User: The target is a bacterial antibiotic biosynthesis monooxygenase: MISVVATITAREGGLPELLEHINDNLPSVRAEHGCIEYLPMVDAESGMAAQVNDSNVVIMLEKWETMEALHDHAIAPHMLDYREKVKDIVQSVSLKVLEPA

The starting nanobody, numbered sequentially along its chain like the target: EVQLVESGGGLVKPGGSLRLSCAASGFPVSRYAMAWFRQAPGKEREFVSAIIFEFFIYYADSVKGRFTISRDNAKNSLYLQMNSLRAEDTAVYYCAASQSGSGFKEPSKIDVWGQGTLVTVSS

Advisor: Every structure, gain, loss and tie described here is a computational estimate, not a measurement.

User: The first trial is Ser100Arg in CDR3, where serine only grazes the target's Asp72 and Ile75. Does binding go down?

Advisor: No, predicted binding goes up, making this the current lead. Arg100 forms a salt bridge with target Asp72, and binder Ser102 gains a hydrogen bond to the same residue. A long, positive side chain probably suits this acidic stretch of helix.

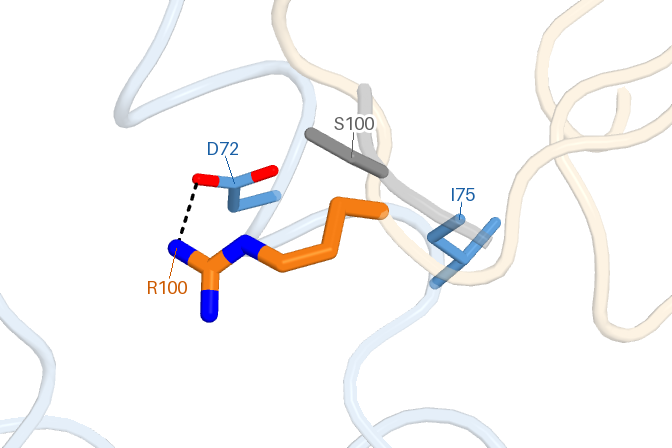
Ser100Arg beside target Asp72 and Ile75, with the old side chain gray, the new one orange and target residues blue. Dashes in these pictures mark polar contacts in a single prediction; some don't hold up in repeat predictions, and the text doesn't count them.

User: Ala33 in CDR1 lightly brushes target Ile75. Does Ala33Ser undermine the current lead?

Advisor: Yes, predicted binding weakens, so alanine stays. No reliable bound arrangement emerges, leaving the cause uncertain, though a hydroxyl may be unwelcome beside nonpolar Ile75.

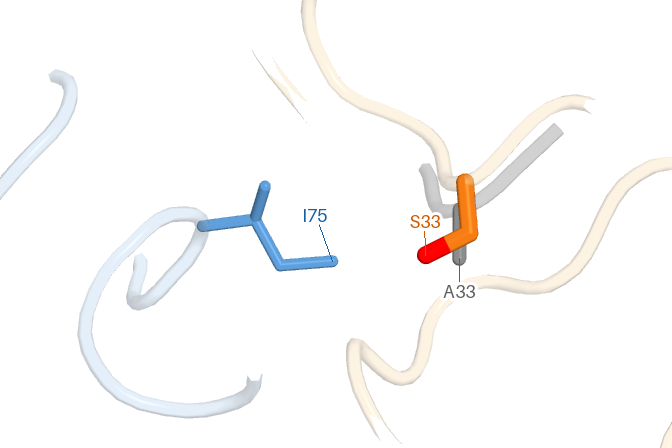
Ala33Ser beside target Ile75.

User: Phe56 in CDR2 rests against the target's Leu70, His71 and Ala74. How does Phe56Gln alter the interaction?

Advisor: The modelled interaction is diminished, and the mutation is dropped. Glutamine only skims Ala74, and binder Phe55 loses contact with target Leu95. A flexible amide apparently cannot replace the ring's broad nonpolar surface.

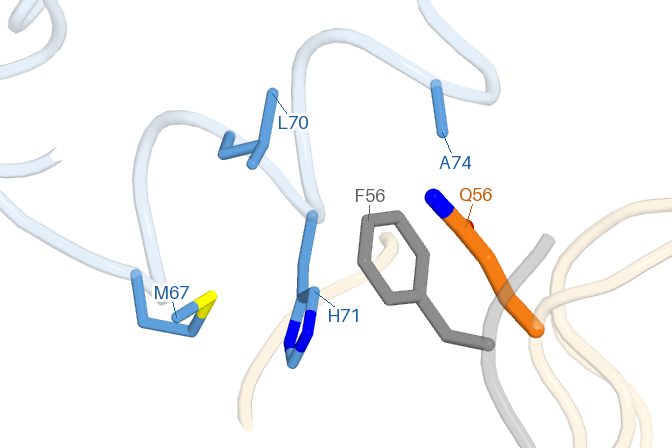
Phe56Gln with target Met67, Leu70, His71 and Ala74.

User: In CDR2, Phe53 lies against target Leu80 and Arg83, while Tyr58 touches and hydrogen-bonds to target His71. Evaluate the effect of Phe53Leu/Tyr58Arg on affinity.

Advisor: There is no discernible effect on predicted affinity, and the current lead stands. Leu53 settles against target Ala74 and Ile75 instead, while Arg58 hardly reaches His71. New packing may offset what is lost, but neither mutation is tested alone.

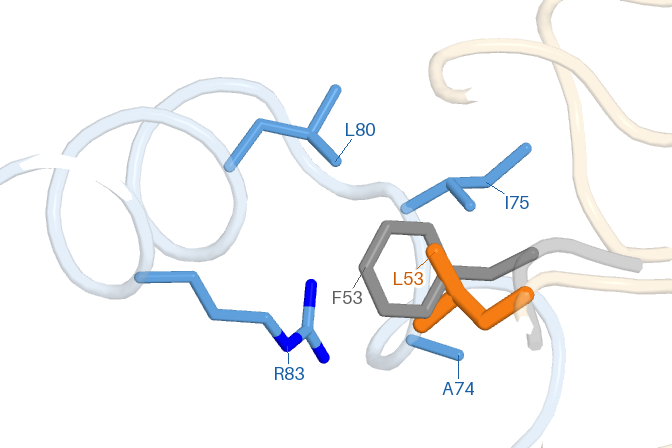
Phe53Leu with target Ala74, Ile75, Leu80 and Arg83.

User: Gly101 in CDR3 hydrogen-bonds through its backbone to target Asp72. Is Gly101Asn a help, a hindrance or neither?

Advisor: A large predicted hindrance, so glycine remains. The variant has no dependable placement on the target. The loop probably runs too close to the helix to fit a side chain here.

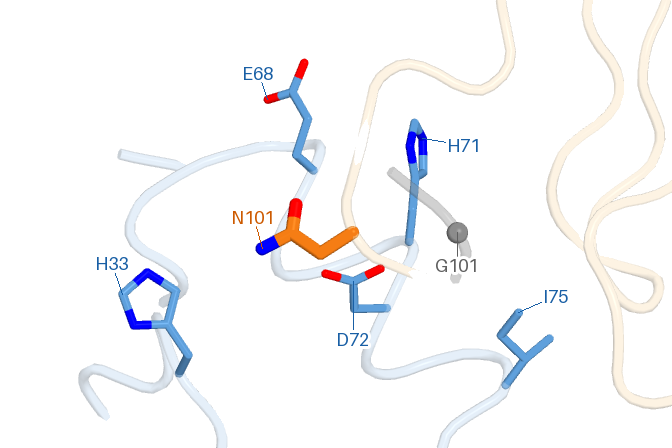
Gly101Asn laid onto the earlier design's pose, with target His33, Glu68, His71, Asp72 and Ile75.

User: Ala33 sits at the edge of target Ile75, and Phe56 covers target Leu70, His71 and Ala74. What happens to binding with Ala33Phe/Phe56Trp?

Advisor: Computed binding decreases sharply, and neither mutation is kept. The complex cannot be modelled with confidence. Added bulk may crowd the interface, though either position could be responsible.

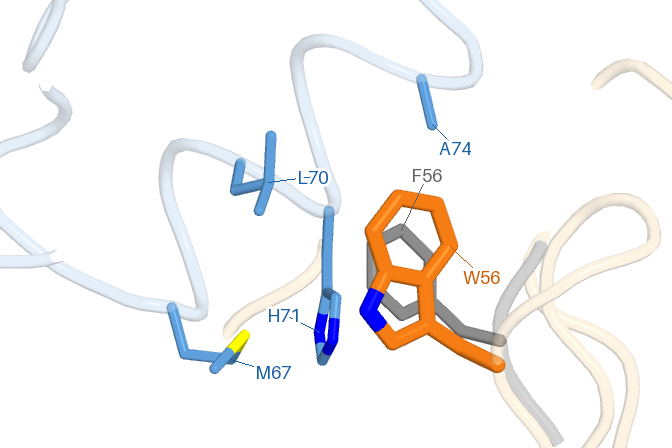
Phe56Trp with target Met67, Leu70, His71 and Ala74.

User: Arg31 in CDR1 leans on target Leu80 and forms a salt bridge with Asp81. Does binding fall after Arg31Trp?

Advisor: No, it is predicted to stay about level, and arginine is retained. Tryptophan keeps the Leu80 contact without the salt bridge, so its large nonpolar face may compensate for the missing charge.

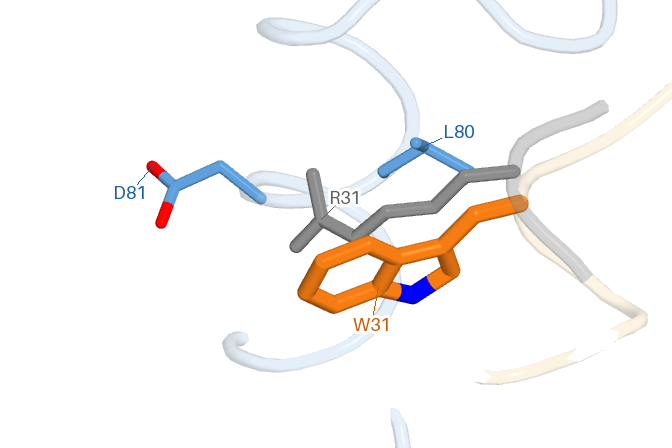
Arg31Trp beside target Leu80 and Asp81.

User: Does Phe56His, replacing the ring against target Leu70, His71 and Ala74, undermine the current lead?

Advisor: Yes, it is expected to bind less well, so Phe56 stays. Histidine's contacts are uncertain, but a smaller, more polar ring plausibly matches this largely nonpolar patch poorly.

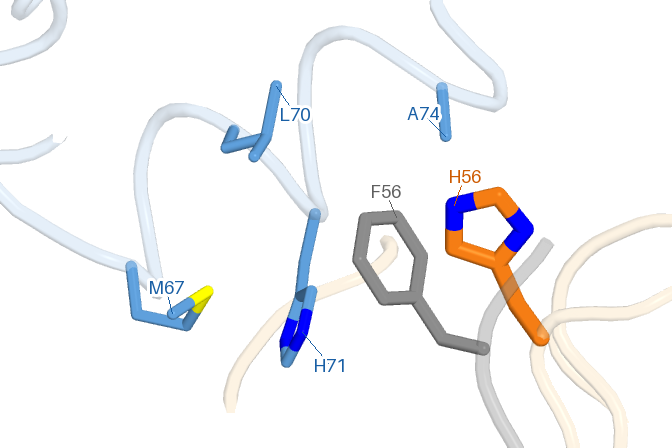
Phe56His with target Met67, Leu70, His71 and Ala74.

User: Lys105 and Lys109 in CDR3 make no lasting contact with the target. How does Lys105Tyr/Lys109Arg alter the interaction?

Advisor: The predicted interaction is enhanced, and both mutations join the current lead. Tyr105 has no consistent partner in this model, and Arg109 just reaches target Glu68. These contacts do not explain the gain or show which mutation supplies it.

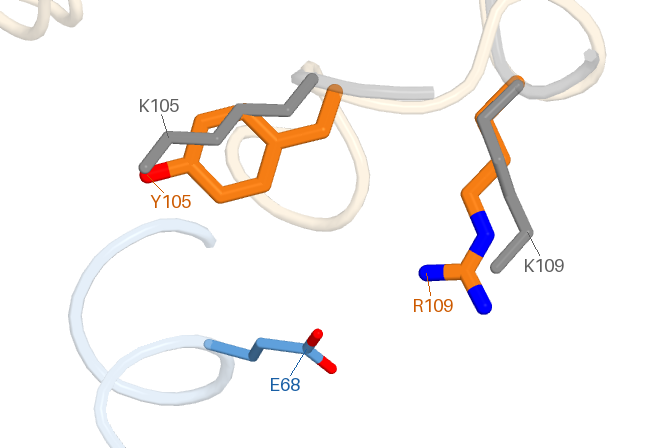
Lys105Tyr/Lys109Arg with target Glu68.

User: Tyr58 contacts and hydrogen-bonds to target His71, and the Gly101 backbone bonds to target Asp72. Evaluate the effect of Tyr58Phe/Gly101Ala on affinity.

Advisor: Predicted affinity decreases greatly, so the pair is discarded. No trustworthy complex results. Given Gly101Asn, losing glycine is the likelier cause, although this trial cannot separate it from losing the tyrosine hydroxyl.

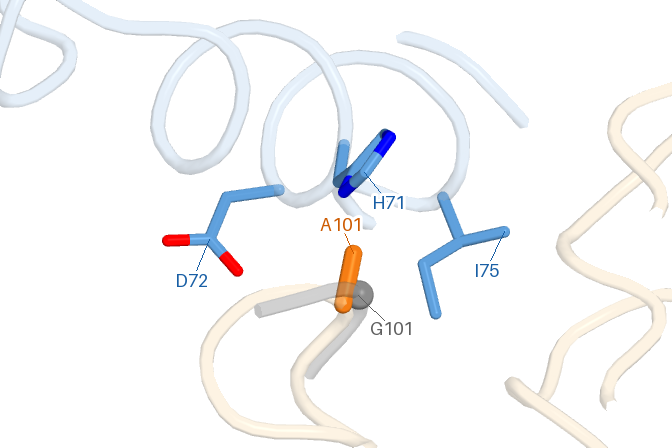
Gly101Ala laid onto the earlier design's pose, with target His71, Asp72 and Ile75.

User: What is your verdict on Gly101Tyr, at that same backbone contact with target Asp72: help, hindrance or neither?

Advisor: A severe hindrance to predicted binding, leaving the current lead unchanged. Again the binder finds no convincing position. Glycine's tiny size or its backbone freedom seems necessary here.

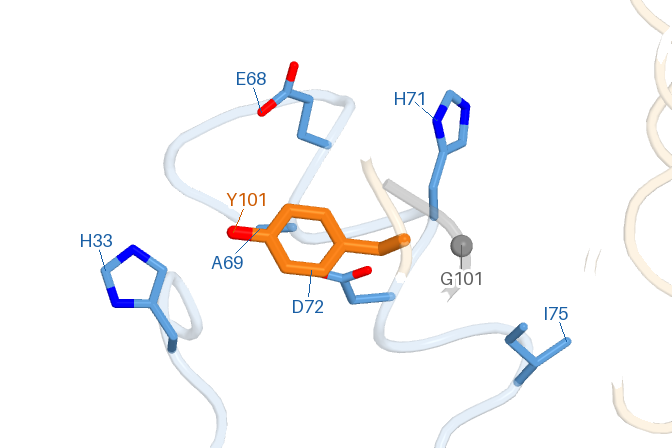
Gly101Tyr laid onto the earlier design's pose, with target His33, Glu68, Ala69, His71, Asp72 and Ile75.

User: Tyr58 touches and bonds to target His71. Ser102 in CDR3 meets target Glu68 and hydrogen-bonds to Asp72 through backbone and side chain. What happens with Tyr58Leu/Ser102Gly?

Advisor: Predicted binding increases, and this becomes the current lead. Leu58 rests on His71 without a hydrogen bond, and Gly102 keeps the backbone bond to Asp72. Binder Phe53 gains contact with target Ile75, and Arg100 adds a salt bridge to target Glu68. The loops may sit more snugly, but this trial alone credits neither mutation.

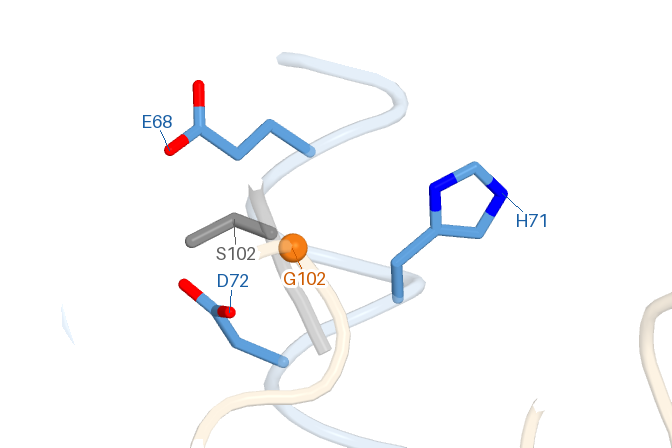
Ser102Gly with target Glu68, His71 and Asp72.

User: Leu58 now lies against target His71. Does binding go down with the reversal Leu58Tyr?

Advisor: Yes, predicted binding drops steeply, so leucine stays. Tyrosine regains its hydrogen bond to His71, but binder Phe53, Phe55 and Tyr105 lose their packing against target Ile75, Arg83 and Glu68, respectively. The larger ring probably makes its bond at the expense of the wider fit.

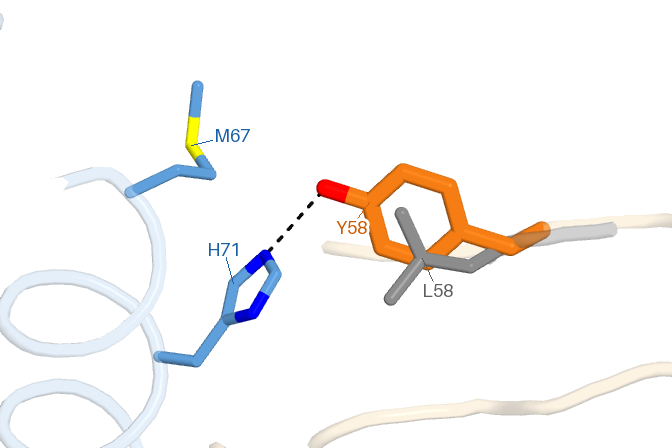
Leu58Tyr beside target Met67 and His71.

User: Gly102 holds target Asp72 through its backbone alone. Does Gly102Ser undermine the current lead?

Advisor: No, it builds on it, with stronger predicted binding, and is carried forward. Serine keeps the backbone bond and adds a side-chain hydrogen bond to Asp72, while binder Tyr105 gains one to the backbone of target Glu68. These bonds likely steady CDR3, and the result points to Leu58 as the source of the earlier paired gain.

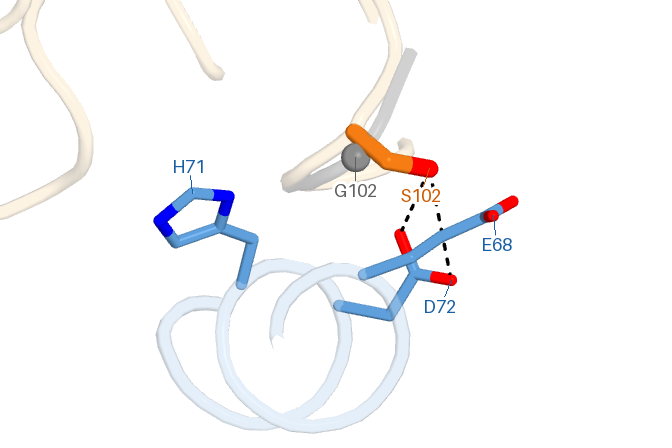
Gly102Ser with target Glu68, His71 and Asp72.

User: Phe56 still covers target Leu70, His71 and Ala74. State how Phe56Thr alters the interaction.

Advisor: The computed interaction is greatly diminished, so phenylalanine remains. Threonine makes no sustained contact, binder Phe55 leaves target Arg83, and Arg100 loses its salt bridge to target Glu68. Threonine seems too short and polar for this patch.

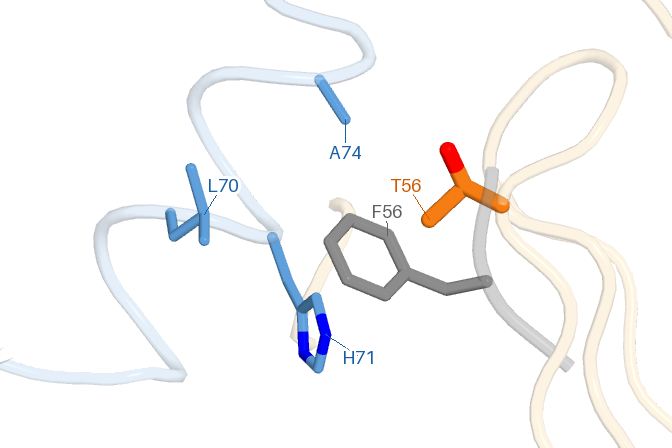
Phe56Thr with target Leu70, His71 and Ala74.

User: Arg31 touches target Leu80 and pairs with Asp81, while Arg109 now forms a salt bridge with target Glu68. Evaluate the effect of Arg31Lys/Arg109Lys on affinity.

Advisor: Predicted affinity decreases sharply, and both arginines stay. No reliable structure shows why, but positive charge alone appears insufficient. Since position 31 tolerates tryptophan, Arg109 may matter more, though neither mutation is isolated.

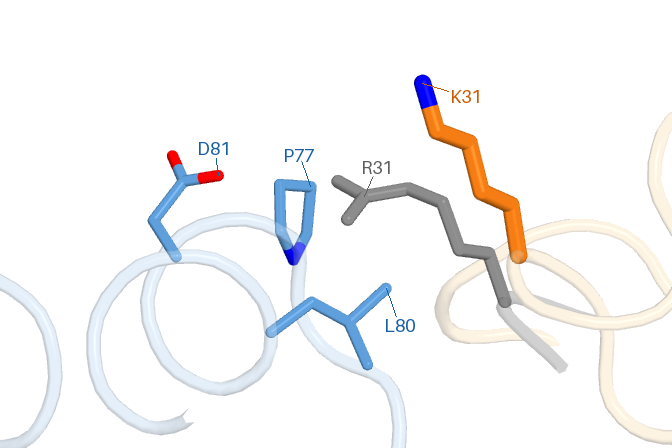
Arg31Lys with target Pro77, Leu80 and Asp81.

User: Gln99 in CDR3 only grazes target Ile75. Is Gln99Arg a help, a hindrance or neither?

Advisor: Neither, by prediction, so glutamine is kept. Arginine makes the same glancing contact, suggesting that this side chain is peripheral to the interface.

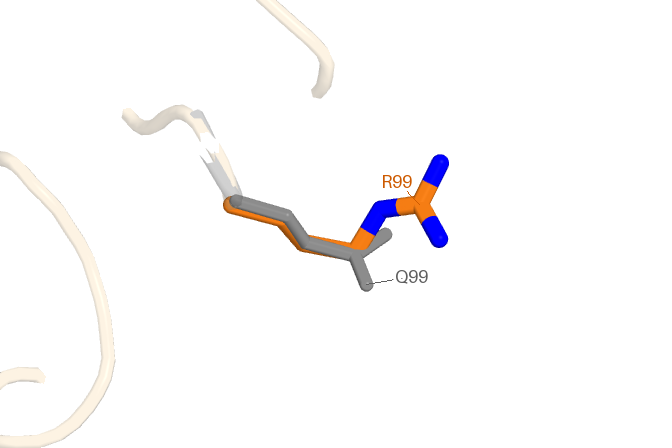
Gln99Arg, with no target residue close enough to be drawn.

User: Which design is best overall?

Advisor: The current lead, carrying Tyr58Leu/Ser100Arg/Lys105Tyr/Lys109Arg, is predicted to bind far better than the start: EVQLVESGGGLVKPGGSLRLSCAASGFPVSRYAMAWFRQAPGKEREFVSAIIFEFFILYADSVKGRFTISRDNAKNSLYLQMNSLRAEDTAVYYCAASQRGSGFYEPSRIDVWGQGTLVTVSS

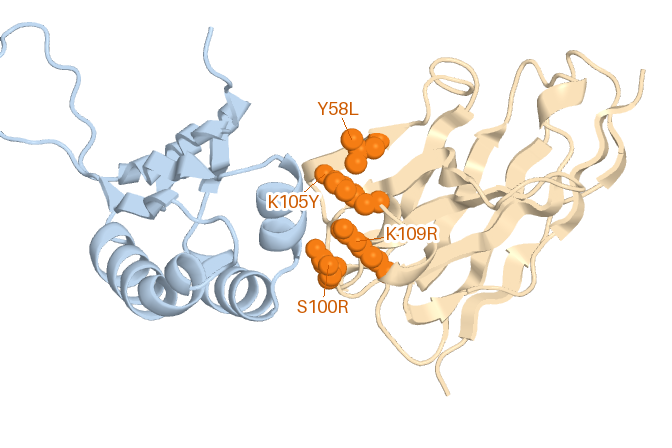
The whole final complex, with the target pale blue, the binder pale orange and side chains that differ from the start as orange spheres.

User: What does this target want from a binder?

Advisor: The predictions favor a nonpolar CDR2 spread over the target's helices. Binder Phe56 covers Leu70, His71 and Ala74, Ile52 and Leu58 meet His71, Phe53 spans Ile75, Leu80 and Arg83, and Phe55 reaches Arg83 and the strand residue Leu95. From CDR3, Phe104 and Tyr105 also press against target His71.

For the target's acidic residues, they favor arginines and hydrogen bonds. Binder Arg100 pairs with Glu68 and Asp72, Arg109 with Glu68, and Arg31 with Asp81, although tryptophan does about as well at 31. Binder Gly101 and Ser102 hydrogen-bond to Asp72.

They argue against replacing Gly101, putting smaller polar residues at 56, serine at 33 or tyrosine at 58, enlarging 33 and 56 together, or exchanging both Arg31 and Arg109 for lysine.